Shaping a nanobody against eIF1

The nanobody covers a patch of exposed hydrophobic side chains and acidic residues on eukaryotic translation initiation factor eIF1 from Anaeramoeba flamelloides, spanning an N-terminal loop and nearby helices. All complexes here are computer models, and the binding outcomes are predicted from them, not measured.

Target sequence: MTDIQNLETYDPFEDVDQDTETKKTKTSVFQPIHLRVKTRRGKKKITTIENLSSEFDLKMMLKEMRKKFCCNGSIVNDERLGEVIQLSGDQREPVAEFLIQEEITTKRGIKIHGN

Starting nanobody: QVQLQESGGGLVQAGGSLRLSCAASERTDLIRATGWFRQAPGREREFLAQIRLFHPGGYYAESVKDRTTISRDNAKNTVYLEMNNLNADDTGIYFCAARALLDPDSPEFTDYWGQGTQVTVSS

Here is the predicted structure of the unmutated complex.
């Protein structure tokens, strides 16, 4: 509420995203992004990111996540799920933070699955 | 520091089109979004369009959406604004702005602005 905080953190880009979430009033079906971990041979883990909208540039997202998390990764095509991003290691929390920071989705739009 | 240089402004006839360029240099790897804004004399700055690193389709102000296109050429680090069917109300200074990470490891953003380019629509 305090005006002091607003005066110091003006965001000219914030209003330009006016109701890109209009679906919160008119959408038909909730479609969360799923974050899962699978354990591979030798106890190595792989994180999968499922149900990313085709409107996003998944190749660019993968590039930035590999750099930011210092991990390997790839995009695979699943017959049922479409394009799925795979990252080395358990990256569930960093991915969730990334998706929110980059305004790809909100916290409610992410489902983090356990082992 | 991100540096932005607008170009493509000038005098345009009513009913014509404009194509503005925003060339970015220095630390372009930090840029997450680039937007176009304009300011007419005596008026507040108005958002026109933006394009984000991960969302190439762009976002547009409703008032100009049907005649405006924003696009990006990653090889040239340049973002373009095209606007058709210009009229006198489109006269103003057009600004490019980039939202960038403070540094590669920071969760925080800062914004960089170009100096602006004048567009004048003659009737």
């Amino acid at each position: 509420m305090t005006d002091i905080q607003n005066l110091e953190t003006y965001d000219p880009f914030e209003d330009v995203d006016q109701d890109t979430e209009t679906k919160k009033t008119k959408t038909s079906v909730f479609q969360p992004i799923h974050l899962r971990v699978k354990t591979r041979r030798g106890k190595k883990k792989i994180t999968t990111i499922e149900n990313l909208s085709s409107e996003f540039d998944l190749k660019m997202m993968l590039k930035e996540m590999r750099k930011k998390f210092c991990c390997n990764g790839s995009i695979v095509n699943d017959e049922r799920l479409g394009e799925v991003i795979q990252l080395s290691g358990d990256q569930r929390e960093p991915v969730a933070e990334f998706l929110i920071q980059e305004e790809i989705t909100t916290k409610r739009g992410i489902k983090i699955h356990g082992n | 520091q991100v540096q932005l240089q607008e170009s493509g402004g000038g005098l345009v006839q009513a009913g014509g089109s404009l194509r503005l360029s925003c060339a970015a240099s220095e630390r372009t790897d930090l840029i997450r979004a680039t937007g176009w804004f304009r300011q007419a004399p005596g008026r507040e700055r108005e958002f026109l369009a933006q394009i984000r690193l991960f969302h190439p389709g762009g976002y547009y102000a409703e008032s100009v959406k049907d005649r405006t296109t924003i696009s990006r050429d990653n090889a040239k680090n340049t973002v373009y604004l095209e606007m058709n069917n210009l009229n006198a109300d489109d006269t103003g200074i057009y600004f490019c702005a980039a939202r960038a990470l403070l540094d590669p490891d920071s969760p925080e953003f800062t914004d960089y602005w170009g100096q602006g380019t004048q567009v004048t629509v003659s009737s």

Numbering is sequential along each chain, not by an antibody scheme. Each trial mutates the parent, the best design so far, and only an improvement is carried forward. Mutated residues belong to the binder, and the partners they touch belong to the target.

1. Does R32K+Q50A give better predicted affinity than the parent has? Arg32 in CDR1 forms salt bridges with helical Glu64 and Glu102, and Gln50 in CDR2 rests against Phe13 and Val16. No, affinity is predicted to be far poorer, and no reliable complex emerges. Lysine may bridge two carboxylates less well, or alanine may leave a gap.

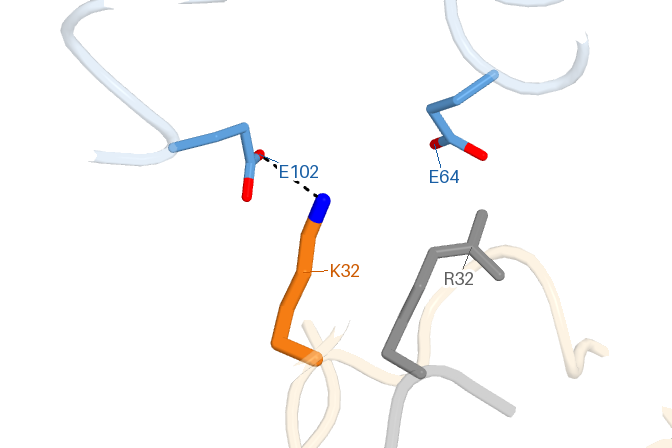
R32K beside Glu64 and Glu102, with the old side chain gray, the new one orange and target residues blue. Throughout, dashed lines are the polar contacts of just the one model drawn; some don't hold up in repeat predictions, and the text doesn't count them.

2. Does T110I weaken predicted binding? Thr110 in CDR3 has no lasting target contact. No, binding looks unaffected. Isoleucine finds no partner either, although binder Leu53 loses contact with target Glu64.

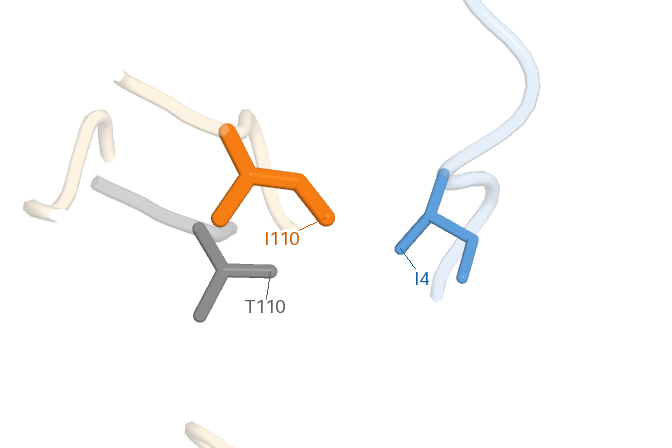
T110I with target Ile4.

3. Is predicted binding preserved, improved or reduced following F54Y+P107G? Phe54 in CDR2 nestles among Met60, Met61, Glu64, Phe98 and Glu102, and hydrogen-bonds to Asp57, backbone to backbone. Pro107 in CDR3 has a backbone hydrogen bond to Gln101. It is greatly reduced, with no dependable pose. The largely hydrophobic pocket may reject a hydroxyl, or glycine may loosen CDR3.

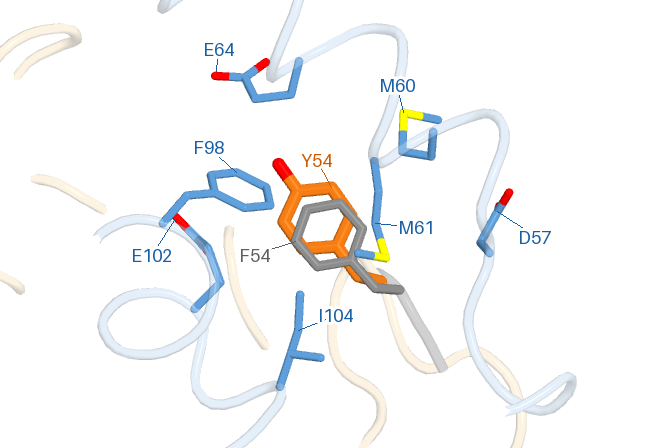
F54Y among target Asp57, Met60, Met61, Glu64, Phe98, Glu102 and Ile104.

4. Does R32K+E108D improve predicted affinity? Arg32 bridges Glu64 and Glu102, while Glu108 in CDR3 has no regular partner. No, the model gives far poorer affinity and no trustworthy pose. Suspicion falls on R32K, shared with trial 1, though it is never tested alone.

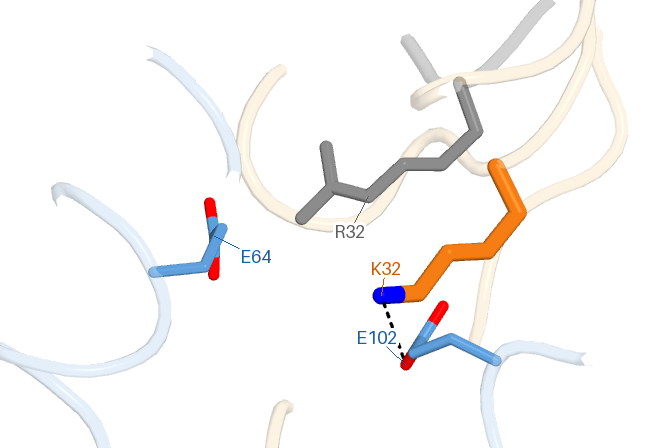
R32K with target Glu64 and Glu102.

5. Does F109W weaken modelled binding? Phe109 in CDR3 lies against Gln101. No, it strengthens it, and this variant becomes the parent. Tryptophan only grazes Asp11 and Glu103, so the contacts do not explain the gain.

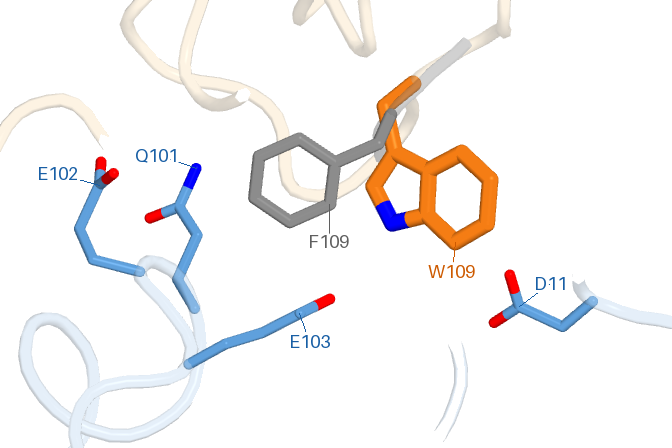
F109W with target Asp11, Gln101, Glu102 and Glu103.

6. Is predicted binding preserved, improved or reduced by G58P+D111V? Gly58 in CDR2 has no stable contact. Asp111 in CDR3 touches Phe13 but sits near the like-charged Asp11. It is preserved. Pro58 finds no partner, while Val111 packs against Pro12 and Phe13. The pose shifts and binder Arg52 loses its salt bridge to target Glu103, so gains and losses may cancel.

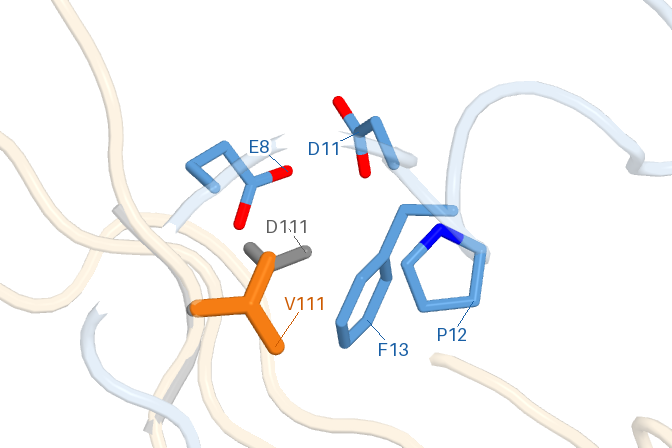
D111V with target Glu8, Asp11, Pro12 and Phe13, the old binder overlaid on the new pose.

7. Does Y59F+R99G raise predicted affinity? Tyr59 in CDR2 brushes Phe56, while Arg99 in CDR3 pairs with Asp11 and leans on Phe13. No, predicted affinity is far poorer, and the binder finds no convincing position. Glycine can supply neither of arginine's interactions, making it the likelier cause.

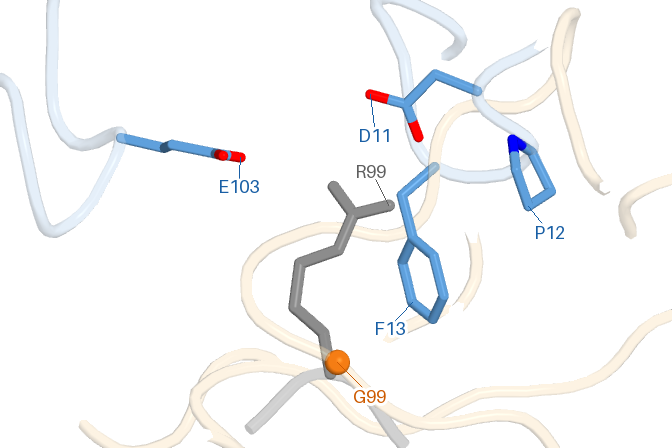
R99G with target Asp11, Pro12, Phe13 and Glu103, the variant overlaid on the parent's pose.

8. Is D105S+D111P expected to weaken binding? Asp105 in CDR3 has no steady partner, and Asp111 touches Phe13 near Asp11. No, binding looks unchanged. Ser105 remains free and Pro111 just reaches Tyr10 and Pro12. Binder Phe37 and Gln50 each lose an interaction with target Phe13, perhaps offsetting any relief of charge repulsion.

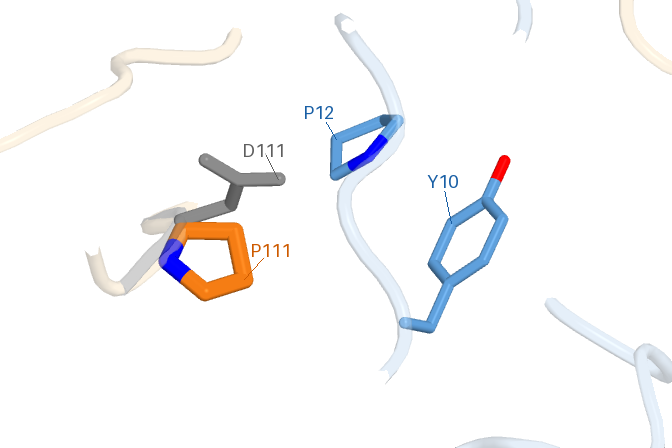
D111P with target Tyr10 and Pro12, the old binder overlaid on the new pose.

9. Is modelled binding preserved, improved or reduced after R32Y+L53F? Arg32 pairs with Glu64 and Glu102, and Leu53 in CDR2 skims Met60. It is sharply reduced, leaving no reliable pose. Tyrosine cannot form salt bridges, although crowding by Phe53 could also contribute.

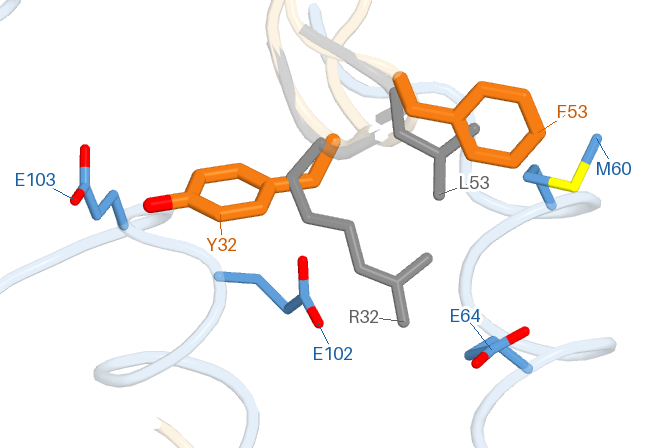
R32Y+L53F with target Met60, Glu64, Glu102 and Glu103, the variant overlaid on the parent's pose.

10. Does P56V+L101K give better predicted affinity than the parent has? Pro56 in CDR2 packs against Asp57, and Leu101 in CDR3 lightly touches target Gln101. Yes, far better, and both mutations are kept. Val56 packs against Glu55 and Asp57 and makes a backbone hydrogen bond with Glu55, plausibly using the amide hydrogen that proline lacks. Lys101 forms a salt bridge with Glu102, and binder Asp105 gains one with target Lys68. These gains seem to outweigh losses elsewhere, but neither mutation can be credited alone.

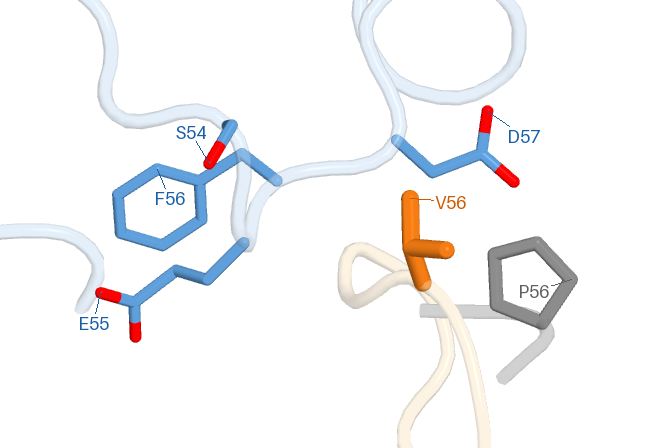
P56V with target Ser54, Glu55, Phe56 and Asp57.

11. Does P107H weaken predicted binding? In this parent, Pro107 has no persistent contact. No, binding looks about the same. Histidine settles against Gln101, apparently adding little.

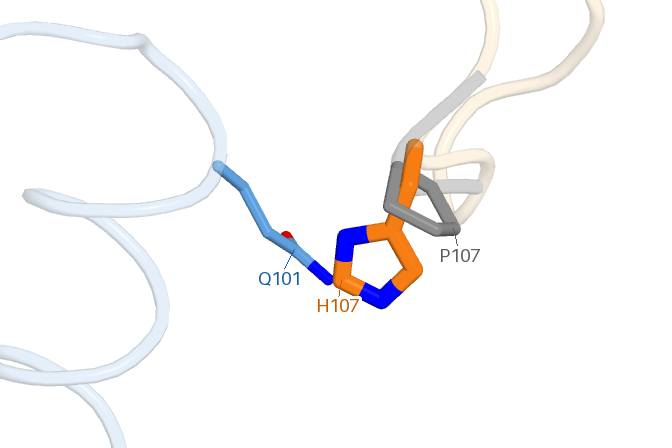
P107H with target Gln101.

12. Is predicted binding preserved, improved or reduced following Y59H+R99I? Tyr59 now has no regular partner, while Arg99 engages Asp11 and Phe13. It is greatly reduced. His59 grazes Lys23, and Ile99 keeps the Phe13 contact but cannot pair with Asp11. The pose shifts, breaking the salt bridges from binder Arg32 and Asp105 to target Glu102 and Lys68. Together with trial 7, this suggests that position 99 needs its charge.

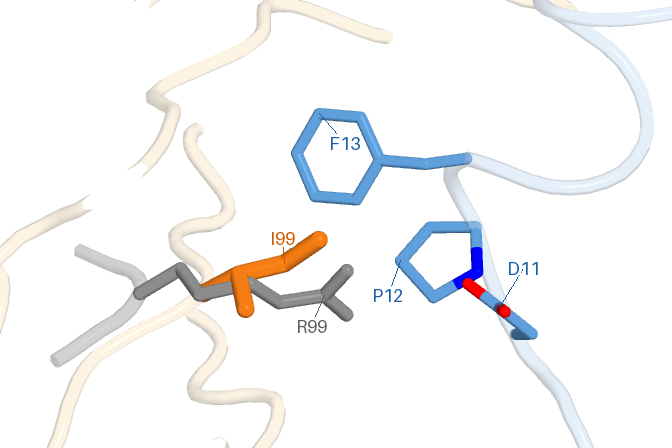
R99I with target Asp11, Pro12 and Phe13.

13. Does L30S+V56I improve computed affinity? Leu30 in CDR1 makes no lasting contact, and Val56 holds Glu55 and Asp57. No, computed affinity is poorer. Ser30 stays free, while Ile56 keeps valine's interactions and adds Phe56. The cost may lie elsewhere: binder Arg27 nears the like-charged target Lys67, and binder Asp105 loses target Lys68.

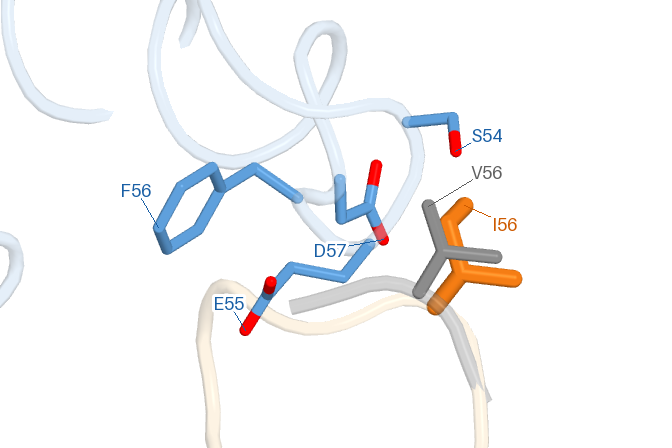
V56I with target Ser54, Glu55, Phe56 and Asp57.

14. Is F54I+A97W predicted to weaken binding? Phe54 fills its pocket between the helices, and Ala97 in CDR3 touches Phe13. Yes, severely. The pose shifts, and Ile54 keeps its backbone bond but packs only against Met61 and Ile104. Trp97 has no steady contact. Isoleucine probably underfills the pocket, and tryptophan may be too bulky beside Phe13.

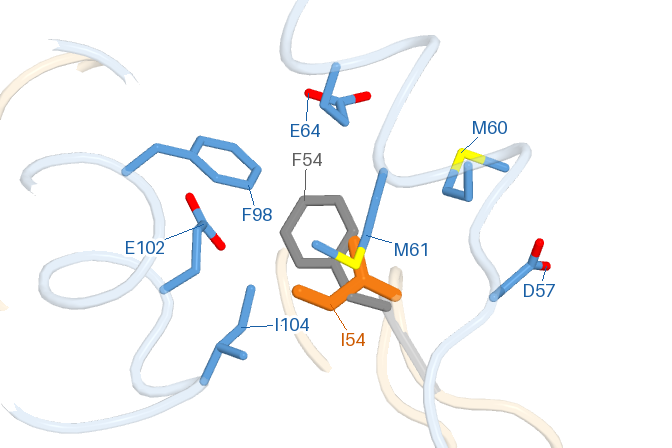
F54I among target Asp57, Met60, Met61, Glu64, Phe98, Glu102 and Ile104.

15. Is predicted binding preserved, improved or reduced by T110I in the current parent? Thr110 still has no steady partner. It is preserved. Isoleucine again finds none, consistent with a position outside the interface.

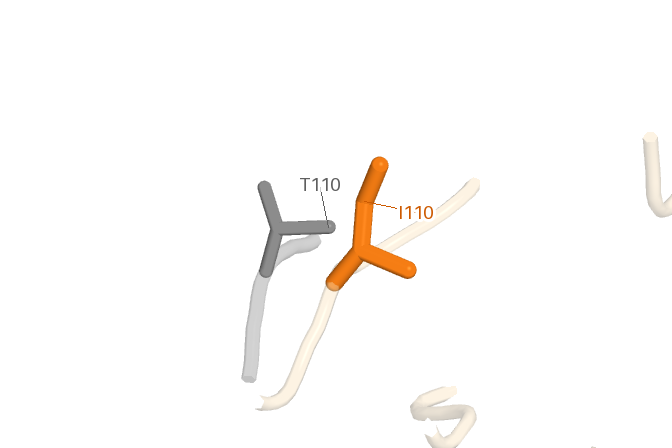
T110I, with no target residue near enough to draw.

16. Does Y59L+D111V give better predicted affinity? Tyr59 has no stable contact, and Asp111 touches Phe13 close to Asp11. Yes, it does, and both mutations are carried forward. Leu59 meets Val16, and Val111 packs against Pro12 and Phe13. Binder Arg99 adds a salt bridge to target Glu103, and binder Phe54 reaches target Ile104. Better hydrophobic packing and less repulsion probably help, although D111V brought no net gain alongside G58P in trial 6.

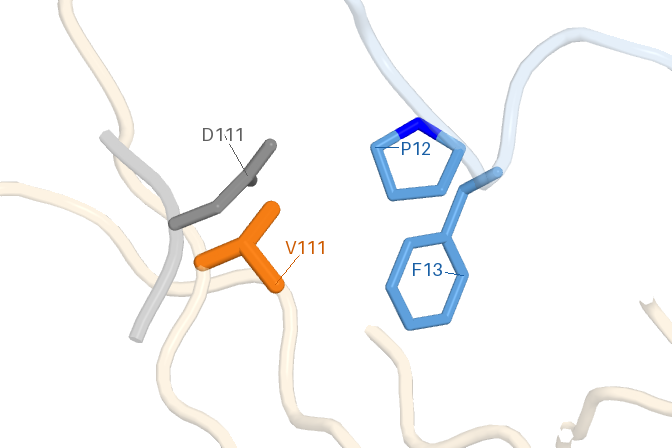
D111V with target Pro12 and Phe13.

17. Does F54I+P104S weaken modelled binding? Phe54 occupies its pocket, and Pro104 in CDR3 brushes Lys68. Yes, greatly. Ile54 keeps the backbone bond and several neighbors but loses Glu64 and Phe98, while Ser104 has no steady partner. As in trial 14, the missing aromatic ring is the likely cause, though F54I is never isolated.

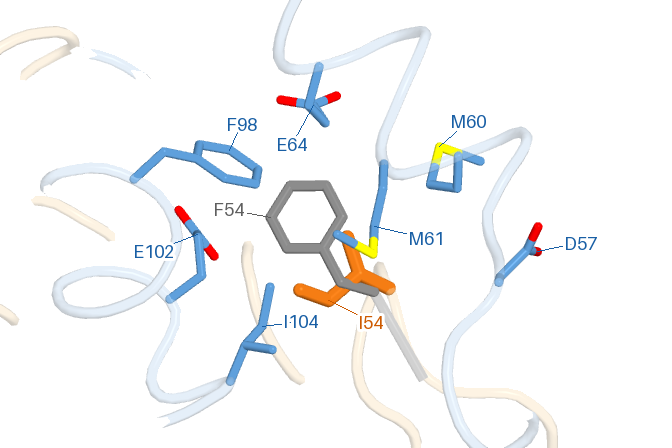
F54I with target Asp57, Met60, Met61, Glu64, Phe98, Glu102 and Ile104.

The best design comes from trial 16 and carries P56V+Y59L+L101K+F109W+D111V. Its interface is modelled with confidence, and its predicted binding is far better than the starting nanobody's.

Final nanobody: QVQLQESGGGLVQAGGSLRLSCAASERTDLIRATGWFRQAPGREREFLAQIRLFHVGGLYAESVKDRTTISRDNAKNTVYLEMNNLNADDTGIYFCAARAKLDPDSPEWTVYWGQGTQVTVSS

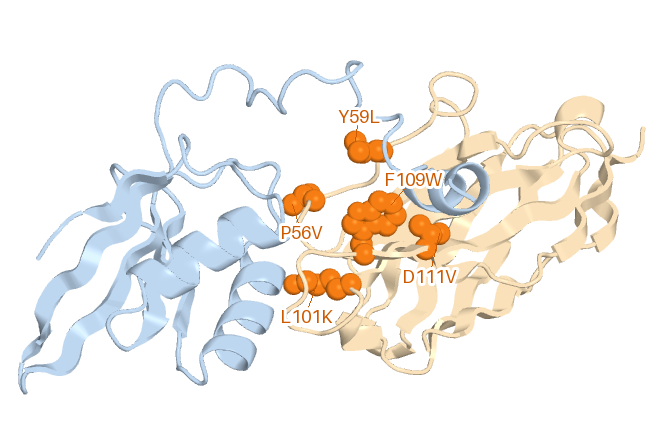
The final complex, with the target pale blue, the binder pale orange and side chains that differ from the start as orange spheres.

For this target, the predictions favor covering two hydrophobic sites. The pocket lined by target Met60, Met61, Phe98 and Ile104 suits phenylalanine at binder position 54. The target's Pro12, Phe13 and Val16 suit a largely nonpolar face: binder Ala33, Phe37, Phe47, Leu59, Ala97, Val111 and Trp113. Nearby, tryptophan at binder position 109 is preferred to phenylalanine.

Around these sites, the models favor complementary charges. Binder Arg32 pairs with target Glu64 and Glu102, Arg99 with Asp11 and Glu103, Lys101 with Glu102, and Asp105 with Lys68. Valine at binder position 56 offers packing and a backbone bond to target Glu55.

The predictions argue against replacing binder Arg32, Phe54 or Arg99, although each was changed only alongside another mutation. More tentatively, they disfavor bulk at binder position 97 and a negative charge facing target Asp11.